The target is a protein from the archaeal family Methanoregulaceae that contains a polymerase beta nucleotidyltransferase domain; the chain shown may be just one domain.

Target sequence: MVNEVPSSSDFRLFSKETGPSWENVRSAGEAVLCRYPQVTLAYLFGSFVTRDSFRDIDIAVLFSGKQDSCDLFDLQMGIAGEIEDQLSPRVPCDVRALNNAPVEFCFEVIRTGTVLFSRSTDQKASYEADIIRRYLDLEYLLDRVDRAYLFGVTV

The starting design is a 64-residue minibinder with three helices: MFSRRRLRLIFRRFFFLYKRASPEDREEALRQFLLQILDYYIYFSGDREIRRAAQRAYREVARQ

Folding the sequences together gives this model.
Amino acid sequence: MVNEVPSSSDFRLFSKETGPSWENVRSAGEAVLCRYPQVTLAYLFGSFVTRDSFRDIDIAVLFSGKQDSCDLFDLQMGIAGEIEDQLSPRVPCDVRALNNAPVEFCFEVIRTGTVLFSRSTDQKASYEADIIRRYLDLEYLLDRVDRAYLFGVTV
Amino acid sequence: MFSRRRLRLIFRRFFFLYKRASPEDREEALRQFLLQILDYYIYFSGDREIRRAAQRAYREVARQ
């Protein structure tokens, strides 16, 4: 038996041939997420979707209602573990809540990701419209800030 | 996606608030700055261990 145990920073790189299939990820995600009534929408994003190789599976989840930040972290960890348990081979899952995420992150997920789970087509459409509007507002704000303060501040 | 613009916004808001704050309000300004920085790493760091560490730190700071 091989005694090589990767550190917590997993170095294993998967391909479409060596990792779990798209259908395995899709069905595992759906089976787990449907059991959480507070889950309204989820996306696959990141290298699993956009690249030929990946080290983990990135999942963005929108929860209904107002959720305490501690509760959201617990939900993210629990959902990730349950999905991981259904993958063959097992691949780390990283679940991030969209509820409190910066809008530019949400926009990137919508733009580049693929829907993994949607409880309601109408809720998905409303969410995506809201994010697009908020993203355009942010771009306007950031453009004004950049122009007004370009020469006065460095980080 | 790494967002230089988001980071710049976080720092500019902090400098604006901190410079104008009374001594009593400076502690809250620092706390909000820390939370925004941790949130930035939670969503924009490519390193899973850094994201996890930031999540744990955020949870601890937010309880206060």
């Amino acid at each position: 038996m091989v005694n090589e145990v990767p550190s917590s920073s997993d170095f294993r790189l998967f391909s479409k041939e060596t990792g779990p299939s798209w259908e395995n990820v899709r069905s595992a995600g759906e089976a787990v997420l449907c059991r959480y009534p507070q889950v309204t929408l989820a996306y696959l994003f990141g290298s699993f979707v956009t690249r030929d190789s990946f080290r983990d599976i990135d999942i963005a989840v929108l929860f209904s209602g107002k959720q305490d930040s501690c509760d959201l972290f617990d939900l993210q960890m629990g959902i990730a573990g349950e999905i991981e348990d259904q993958l063959s081979p097992r691949v780390p899952c990283d679940v991030r809540a969209l509820n409190n995420a910066p809008v530019e992150f949400c926009f990137e997920v919508i733009r580049t990701g693929t829907v993994l789970f949607s409880r309601s087509t109408d809720q998905k459409a409303s969410y995506e419209a809201d994010i697009i509007r908020r993203y355009l507002d942010l771009e306007y704000l950031l453009d004004r800030v950049d122009r007004a303060y370009l020469f006065g501040v460095t980080v | 996606m790494f967002s230089r613009r988001r980071l710049r916004l976080i720092f500019r808001r902090f400098f604006f608030l901190y410079k104008r704050a009374s001594p009593e309000d400076r502690e809250e300004a620092l706390r909000q700055f820390l939370l925004q920085i941790l949130d930035y790493y939670i969503y924009f760091s490519g390193d899973r261990e850094i994201r996890r560490a930031a999540q744990r730190a955020y949870r601890e700071v937010a309880r206060q």

The target's site combines an acidic helical stretch around Leu142 and Asp146, a patch formed by Pro102, Glu104 and Phe105, a strand carrying Asp94 and Arg96, and a helix bearing Phe73 and Asp74. The binder's first helix lies near the acidic stretch, its second meets the patch, and its third reaches the strand and Phe73.

All structures are modelled, and each outcome comes from comparing computed interfaces, with nothing measured. Every round makes replacements in the binder and compares the result with the parent, the best design so far.

## Round 1

Arg8 forms a salt bridge with the target's Asp146, Arg13 has no steady contact, and Phe44 packs against the target's Pro102, Glu104 and Phe105. What follows from Arg8Leu, Arg13Ser and Phe44Tyr?

Prediction: Binding is reduced, and the parent stays. Leu8 loses the bridge, Ser13 makes no contact, and Tyr44 keeps only Pro102. Both lost charge pairing and poorer ring packing could contribute.

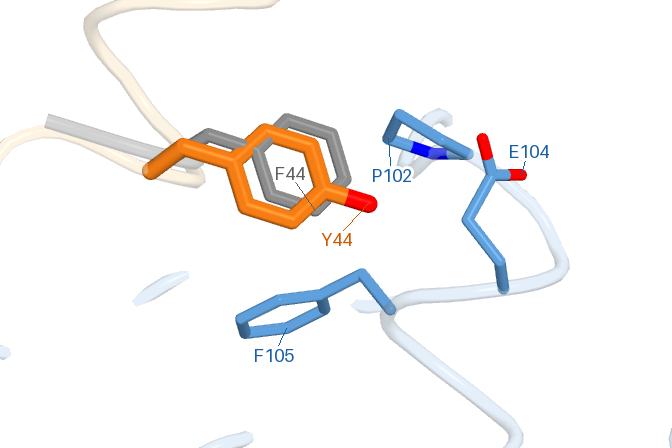
Phe44Tyr beside the target's Pro102, Glu104 and Phe105, with the old side chain gray, the new one orange and target residues blue. Each close-up shows one of several predicted models, with close polar atoms joined by dashes; the description keeps to bonds found in a majority of the models.

## Round 2

Ala29 and Glu49 have no steady partners, while Gln55 rests on the target's Phe73. How do Ala29Val, Glu49Ala and Gln55Lys fare?

Prediction: Binding is essentially unchanged, so none is kept. Val29 and Ala49 stay clear of the target. Lys55 retains Phe73 and adds a hydrogen bond to the backbone of the target's Val95, with no evident net benefit.

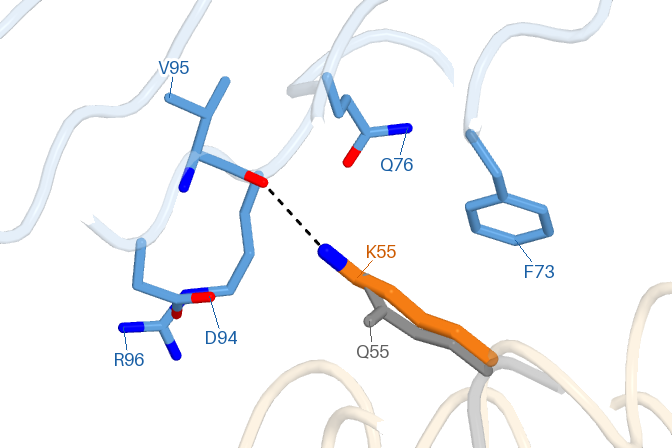
Gln55Lys near the target's Phe73, Asp94 and Val95.

## Round 3

Arg6 pairs with the target's Glu104, and Arg52 touches its Met77. Tyr43 packs against the target's Arg96, Ala101, Pro102 and Phe105 and hydrogen-bonds to Arg96 and Ala97. What do Arg6Asn, Tyr43Arg and Arg52Val do?

Prediction: Binding is greatly reduced, with no reliable pose, and the parent stands. Arginine at 43 would replace a well-packed ring with a positive charge near the target's Arg96, a plausible cause, though Arg6's charge goes too.

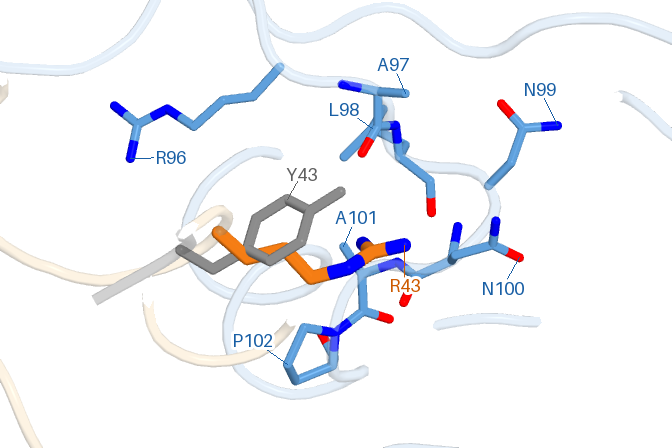
Tyr43Arg laid onto the parent's pose, near the target's Arg96, Ala97 and Pro102.

## Round 4

Arg12 lies against the target's Val145, loop residue Gly46 has no steady contact, and Tyr58 grazes the target's Ser69. What comes of Arg12Tyr, Gly46Asp and Tyr58Ala?

Prediction: Binding is improved, and all three enter the parent. None of the new residues holds a steady contact, and a backbone hydrogen bond to the target's Arg96 shifts from binder Tyr43 to Ile42. The contacts do not explain the gain.

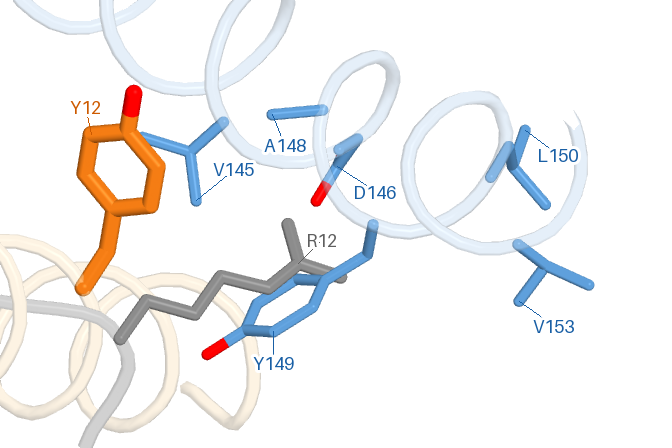
Arg12Tyr near the target's Val145, Ala148 and Tyr149.

## Round 5

Arg8 now touches the target's Tyr149 as well as Asp146, and Tyr43 hydrogen-bonds to the backbone of the target's Ala97. How does the design respond to Arg8Ser and Tyr43Phe?

Prediction: These replacements reduce binding and are dropped. Ser8 only brushes Tyr149. Phe43 preserves the ring packing but lacks the hydroxyl for Ala97, and binder Ile42 lets go of the target's Arg96. Either missing polar link may matter.

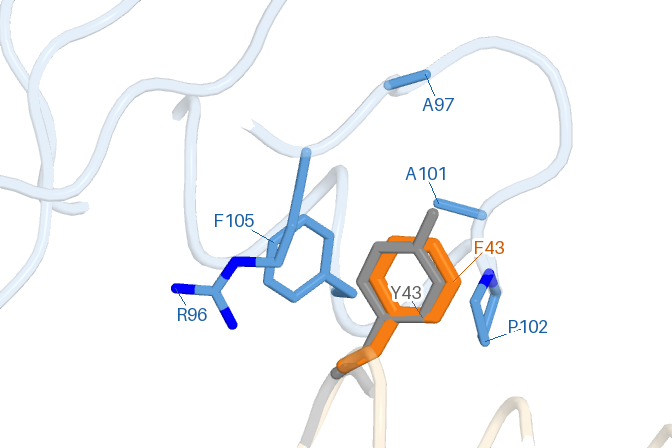
Tyr43Phe among the target's Arg96, Ala97, Pro102 and Phe105.

## Round 6

Arg6 pairs with the target's Glu104. Arg59 bridges to the target's Asp74 and covers its Cys70 and Phe73. What happens with Arg6Glu and Arg59Asn?

Prediction: Binding is sharply reduced, and the parent is retained. The variant finds no dependable placement. Glu6 would probably repel Glu104, while Asn59 is short and has no charge to offer Asp74.

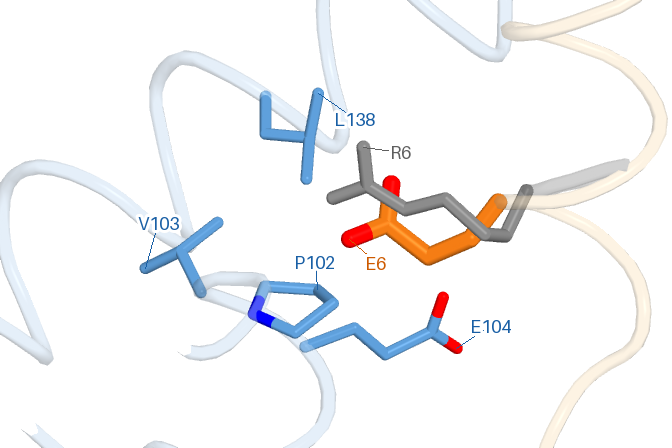
Arg6Glu near the target's Val103, Glu104 and Leu138.

## Round 7

Arg5 bridges to the target's Glu139, Asp143 and Asp146 and packs against its Leu142. Arg51 pairs with the target's Asp56 and Asp94, close to the like-charged Arg96. What is the effect of Arg5Met and Arg51Phe?

Prediction: The pair gives reduced binding and is set aside. Met5 packs against Leu142 and Asp146, and Phe51 against Asp94 and Arg96. Nonpolar contact seems a poor substitute for salt bridges in these acidic surroundings.

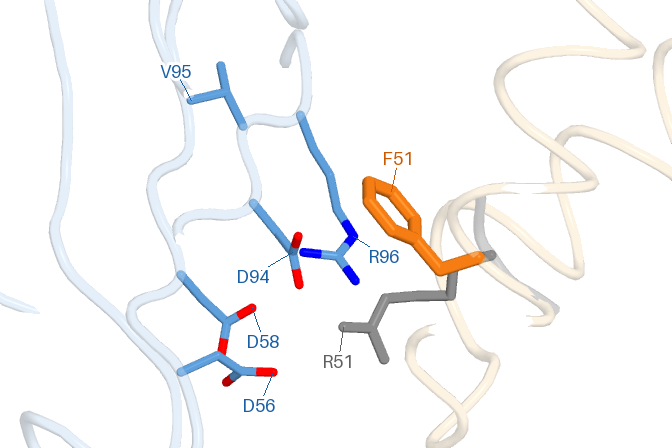
Arg51Phe beside the target's Asp56, Asp94 and Arg96.

## Round 8

Arg6 both leans on and pairs with the target's Glu104, whereas Glu49 has no steady partner. Where do Arg6Val and Glu49Met lead?

Prediction: Binding is reduced, leaving the parent in place. Val6 only skims the target's Glu104, Leu138 and Leu142, and Met49 its Asp10. Valine lacks arginine's reach and charge, which is the likelier cause.

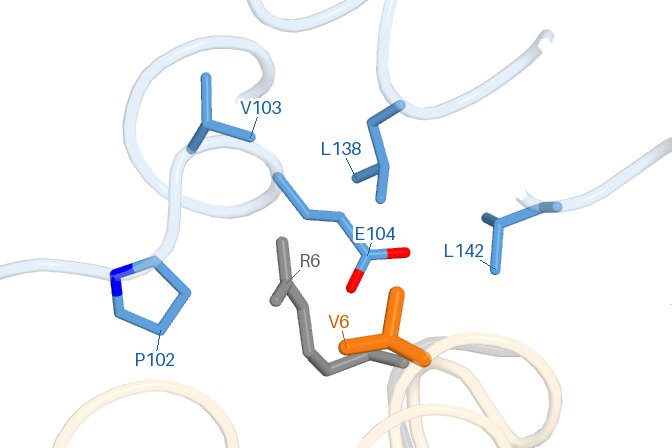
Arg6Val near the target's Glu104, Leu138 and Leu142.

## Round 9

Arg5 sits in the target's acidic cluster, Phe44 on its Pro102 patch, and Gln55 on its Phe73. What results from Arg5Lys, Phe44Tyr and Gln55Ile?

Prediction: Binding is reduced by a wide margin, with no trustworthy pose, and nothing carries forward. Lysine keeps the charge but may not span several carboxylates as arginine does. Tyr44 packed less fully in round 1, and Ile55 adds branching, so the cause stays unresolved.

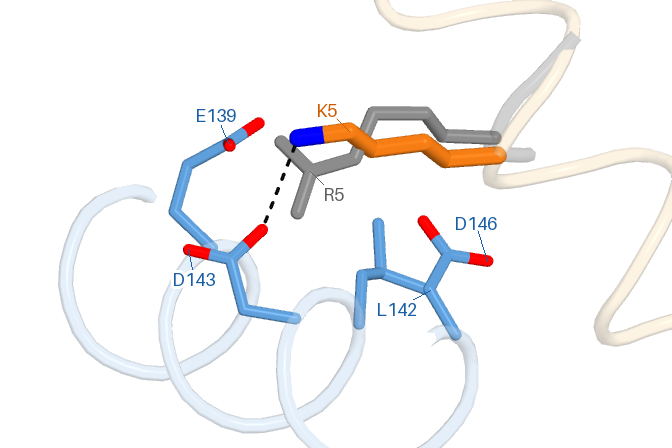
Arg5Lys near the target's Glu139, Leu142, Asp143 and Asp146.

## Round 10

Neither Tyr41 nor Glu49 touches the target steadily. What do Tyr41Leu and Glu49Ala bring?

Prediction: Binding is about the same, and the parent continues. Leu41 and Ala49 also lack steady contacts. Together with round 2, this suggests that the glutamate at 49 contributes little here.

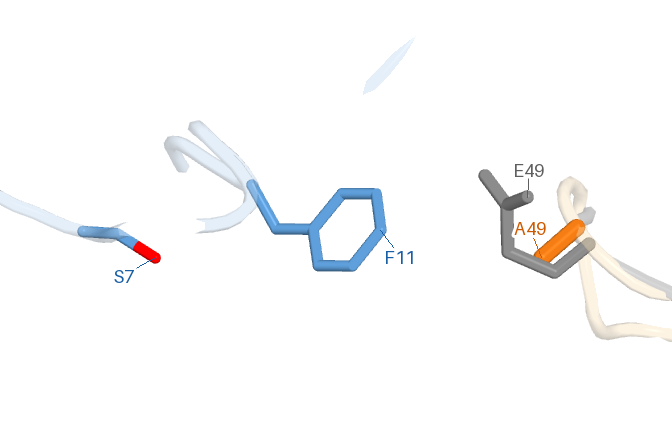
Glu49Ala near the target's Ser7 and Phe11.

## Round 11

Arg13 brushes the target's Leu141, Ile37 has no steady contact, and Gln55 rests on the target's Phe73. How do Arg13Ile, Ile37Leu and Gln55Arg compare?

Prediction: Binding is reduced, so they are discarded. Ile13 and Leu37 hold no contacts. Arg55 keeps Phe73 and bridges to the target's Asp94, but approaches its Arg96, while binder Arg56 leaves Phe73. Repulsion may contribute, although positively charged Lys55 was tolerated in round 2.

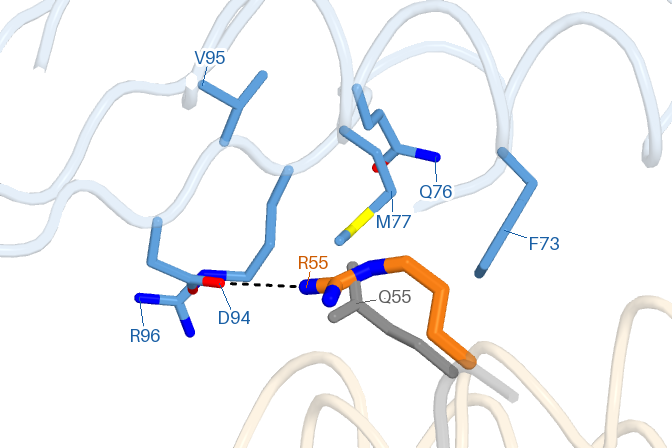
Gln55Arg beside the target's Phe73, Asp94 and Arg96.

## Round 12

Tyr43 nestles among the target's Arg96, Ala101, Pro102 and Phe105 and bonds to its Ala97; Glu49 has no steady partner. What follows Tyr43Ile and Glu49Tyr?

Prediction: Binding is strongly reduced, and the parent remains. No pose is convincing. Isoleucine offers neither a flat ring nor a hydroxyl, which probably matters, although a bulky Tyr49 could also interfere.

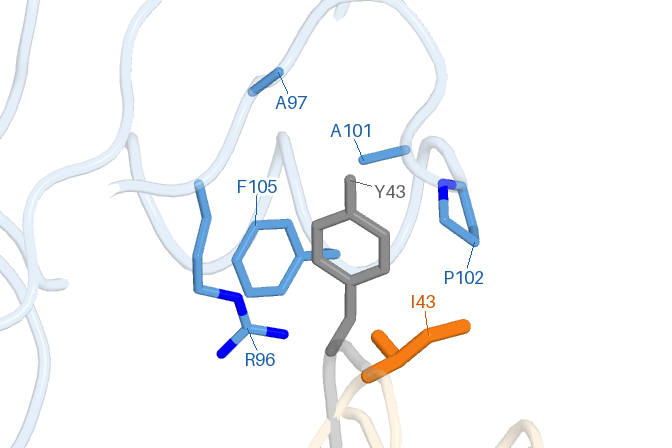
Tyr43Ile among the target's Arg96, Ala97, Pro102 and Phe105.

## Round 13

Arg5 engages the target's Glu139, Asp143 and Asp146, Tyr12 has no steady contact, and Arg52 just reaches the target's Cys93. What about Arg5Asn, Tyr12Ile and Arg52Phe?

Prediction: A large reduction in binding rules this set out, and its placement is uncertain. Short, neutral Asn5 could not maintain the salt bridges, making it the leading suspect among the three.

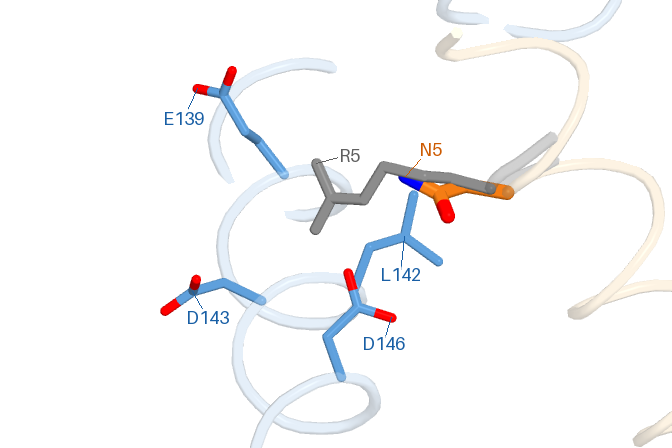
Arg5Asn near the target's Glu139, Asp143 and Asp146.

## Round 14

Arg6 pairs with the target's Glu104, and Arg8 with its Asp146 while touching Tyr149. How do Arg6Val and Arg8Phe act together?

Prediction: Binding is much reduced, and neither is adopted. Val6 grazes Glu104, and Phe8 finds no steady partner. The drop exceeds that of round 8, which also had Val6, suggesting an added cost from losing Arg8's bridge.

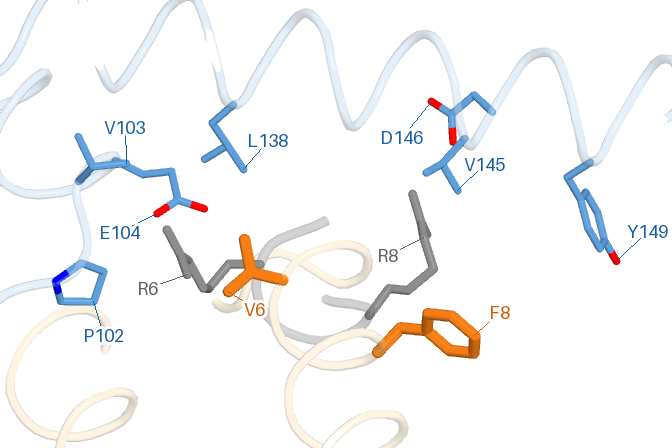
Arg6Val and Arg8Phe near the target's Glu104, Asp146 and Tyr149.

## Round 15

Arg48 lies against the target's Pro92, and Arg63 against its Cys70. What do Arg48Gly and Arg63Trp produce?

Prediction: Binding comes out reduced, and the parent holds. Trp63 keeps Cys70, but Gly48 loses contact. Glycine may also loosen the third helix, and both replacements remove positive charge facing an acidic target.

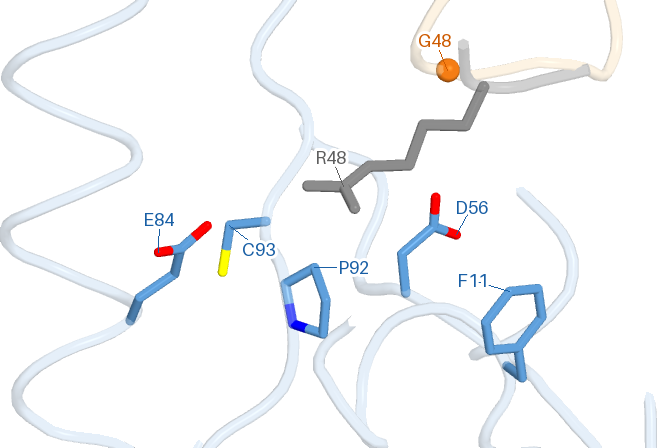
Arg48Gly near the target's Phe11, Glu84 and Pro92.

## Round 16

Arg51 bridges to the target's Asp56 and Asp94 beside Arg96, and Arg52 lightly touches the target's Cys93. What happens under Arg51Gln and Arg52Gln?

Prediction: Binding is heavily reduced, without a credible pose, so both arginines stay. Glutamine is polar but neutral. Any relief from repulsion by Arg96 appears outweighed by the lost attraction to the aspartates.

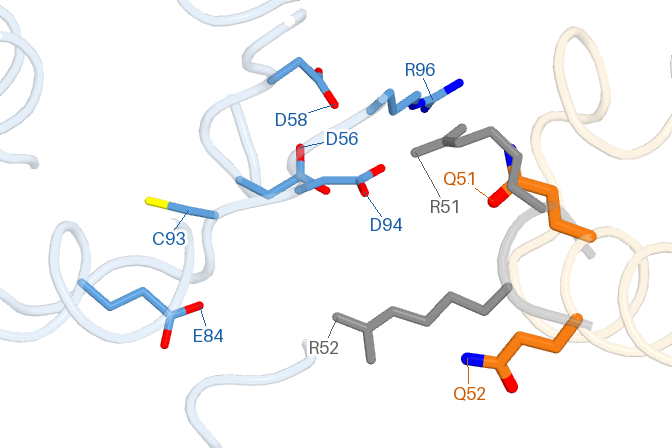
Arg51Gln and Arg52Gln near the target's Asp56, Cys93, Asp94 and Arg96.

## Round 17

Ser3 has no steady contact, and Asp39 skims the target's Asn100. What is the result of Ser3Asn and Asp39Thr?

Prediction: The replacements improve binding, and both join the parent. Asn3 brushes the target's Glu104, Thr39 packs against its Pro102, and binder Tyr12 reaches its Tyr149. Threonine's methyl group plausibly suits the proline ring better than a carboxylate does, though neither replacement is tested alone.

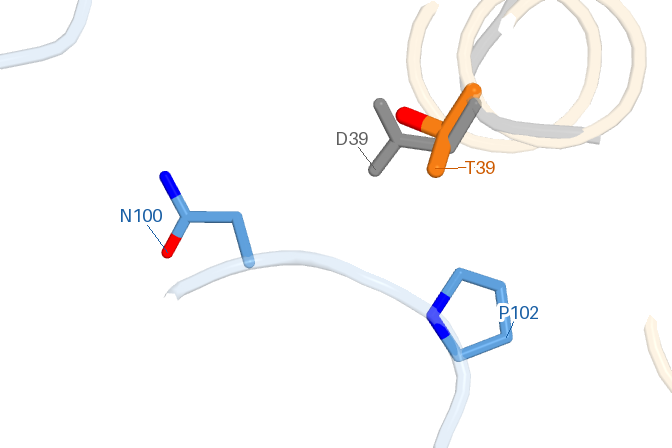
Asp39Thr beside the target's Asn100 and Pro102.

## Round 18

Phe16 and Ala58 both lack steady contact with the target. How do Phe16Trp and Ala58Phe turn out?

Prediction: Binding is improved, and this variant becomes the parent. Trp16 remains unengaged, but Phe58 packs against the target's Ser69 and Phe73, and binder Ile42 also meets Phe73. This nonpolar cluster may outweigh losses such as binder Arg51's bridge to the target's Asp56. The original Tyr58 only grazed Ser69, so a ring alone does not guarantee the packing.

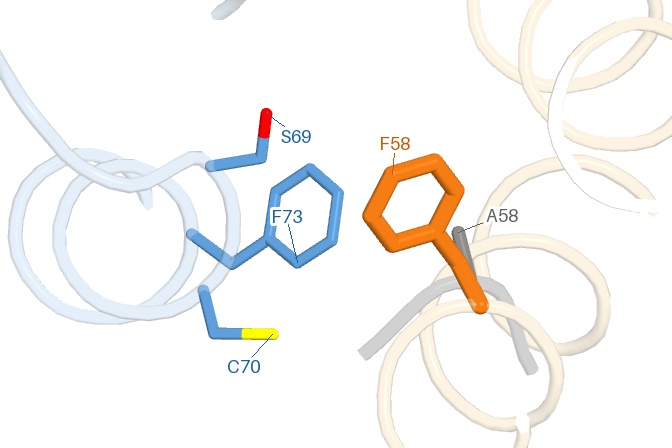
Ala58Phe beside the target's Ser69, Cys70 and Phe73.

## Round 19

Arg51 and Arg52 now both pair with the target's Asp94, and they touch its Arg96 and Met77, respectively. What do Arg51Trp and Arg52Leu yield?

Prediction: Binding is markedly reduced, and the parent is kept. Trp51 and Leu52 both settle on Met77, while binder Arg48 takes up Asp94. That substitute bridge and the nonpolar packing apparently cannot replace the arginine pair.

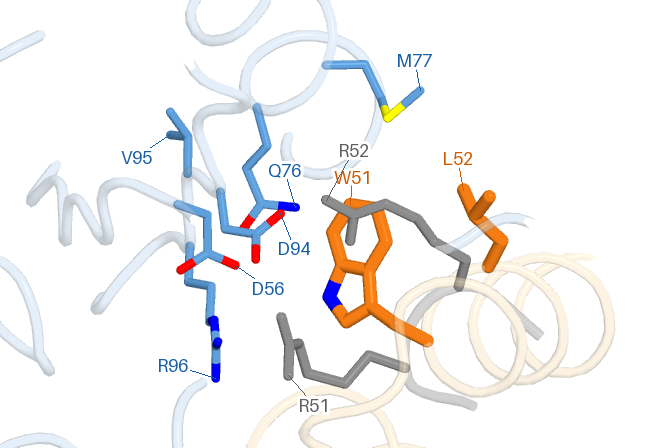
Arg51Trp and Arg52Leu near the target's Met77, Asp94 and Arg96.

## The final design and its target

The best design is the one from round 18: MFNRRRLRLIFYRFFWLYKRASPEDREEALRQFLLQILTYYIYFSDDREIRRAAQRAFREVARQ

It differs from the start by Ser3Asn, Arg12Tyr, Phe16Trp, Asp39Thr, Gly46Asp and Tyr58Phe. Its predicted binding is greatly improved, and its interface is modelled with confidence.

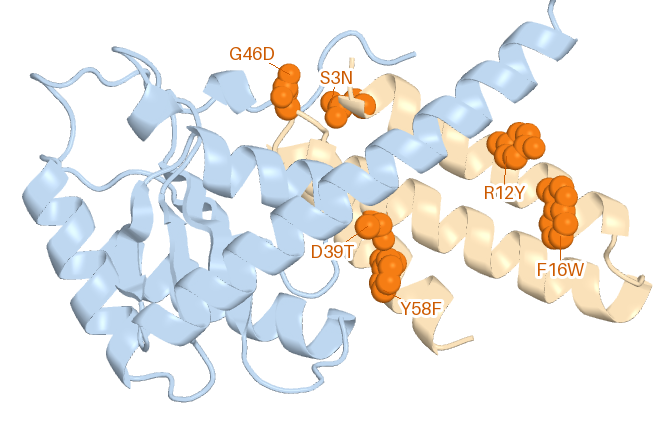
The final complex, with the target pale blue, the binder pale orange and side chains that differ from the start as orange spheres.

The predictions favor arginines facing the target's acids: binder Arg5 at Glu139 and Asp146, Arg6 at Glu104, Arg8 at Asp146, Arg51 and Arg52 at Asp94, and Arg59 at Asp74. They also favor close packing, with binder Tyr43 and Phe44 on the target's Pro102 and Phe105, and Tyr43's hydroxyl bonded to the target's Ala97. Binder Thr39 adds to the Pro102 patch, Leu9 and Tyr12 cover the target's Leu142 and Val145, and Ile42, Gln55 and Phe58 gather around its Phe73.

The models argue against neutralizing or reversing those arginines, exchanging salt bridges for nonpolar bulk, removing the ring or hydroxyl at binder position 43, or adding a hydroxyl at 44. Because replacements come in groups, these preferences are inferences. Overall, the predictions favor keeping the charge pairs and central rings while extending nonpolar contact around the target's Pro102 and Phe73.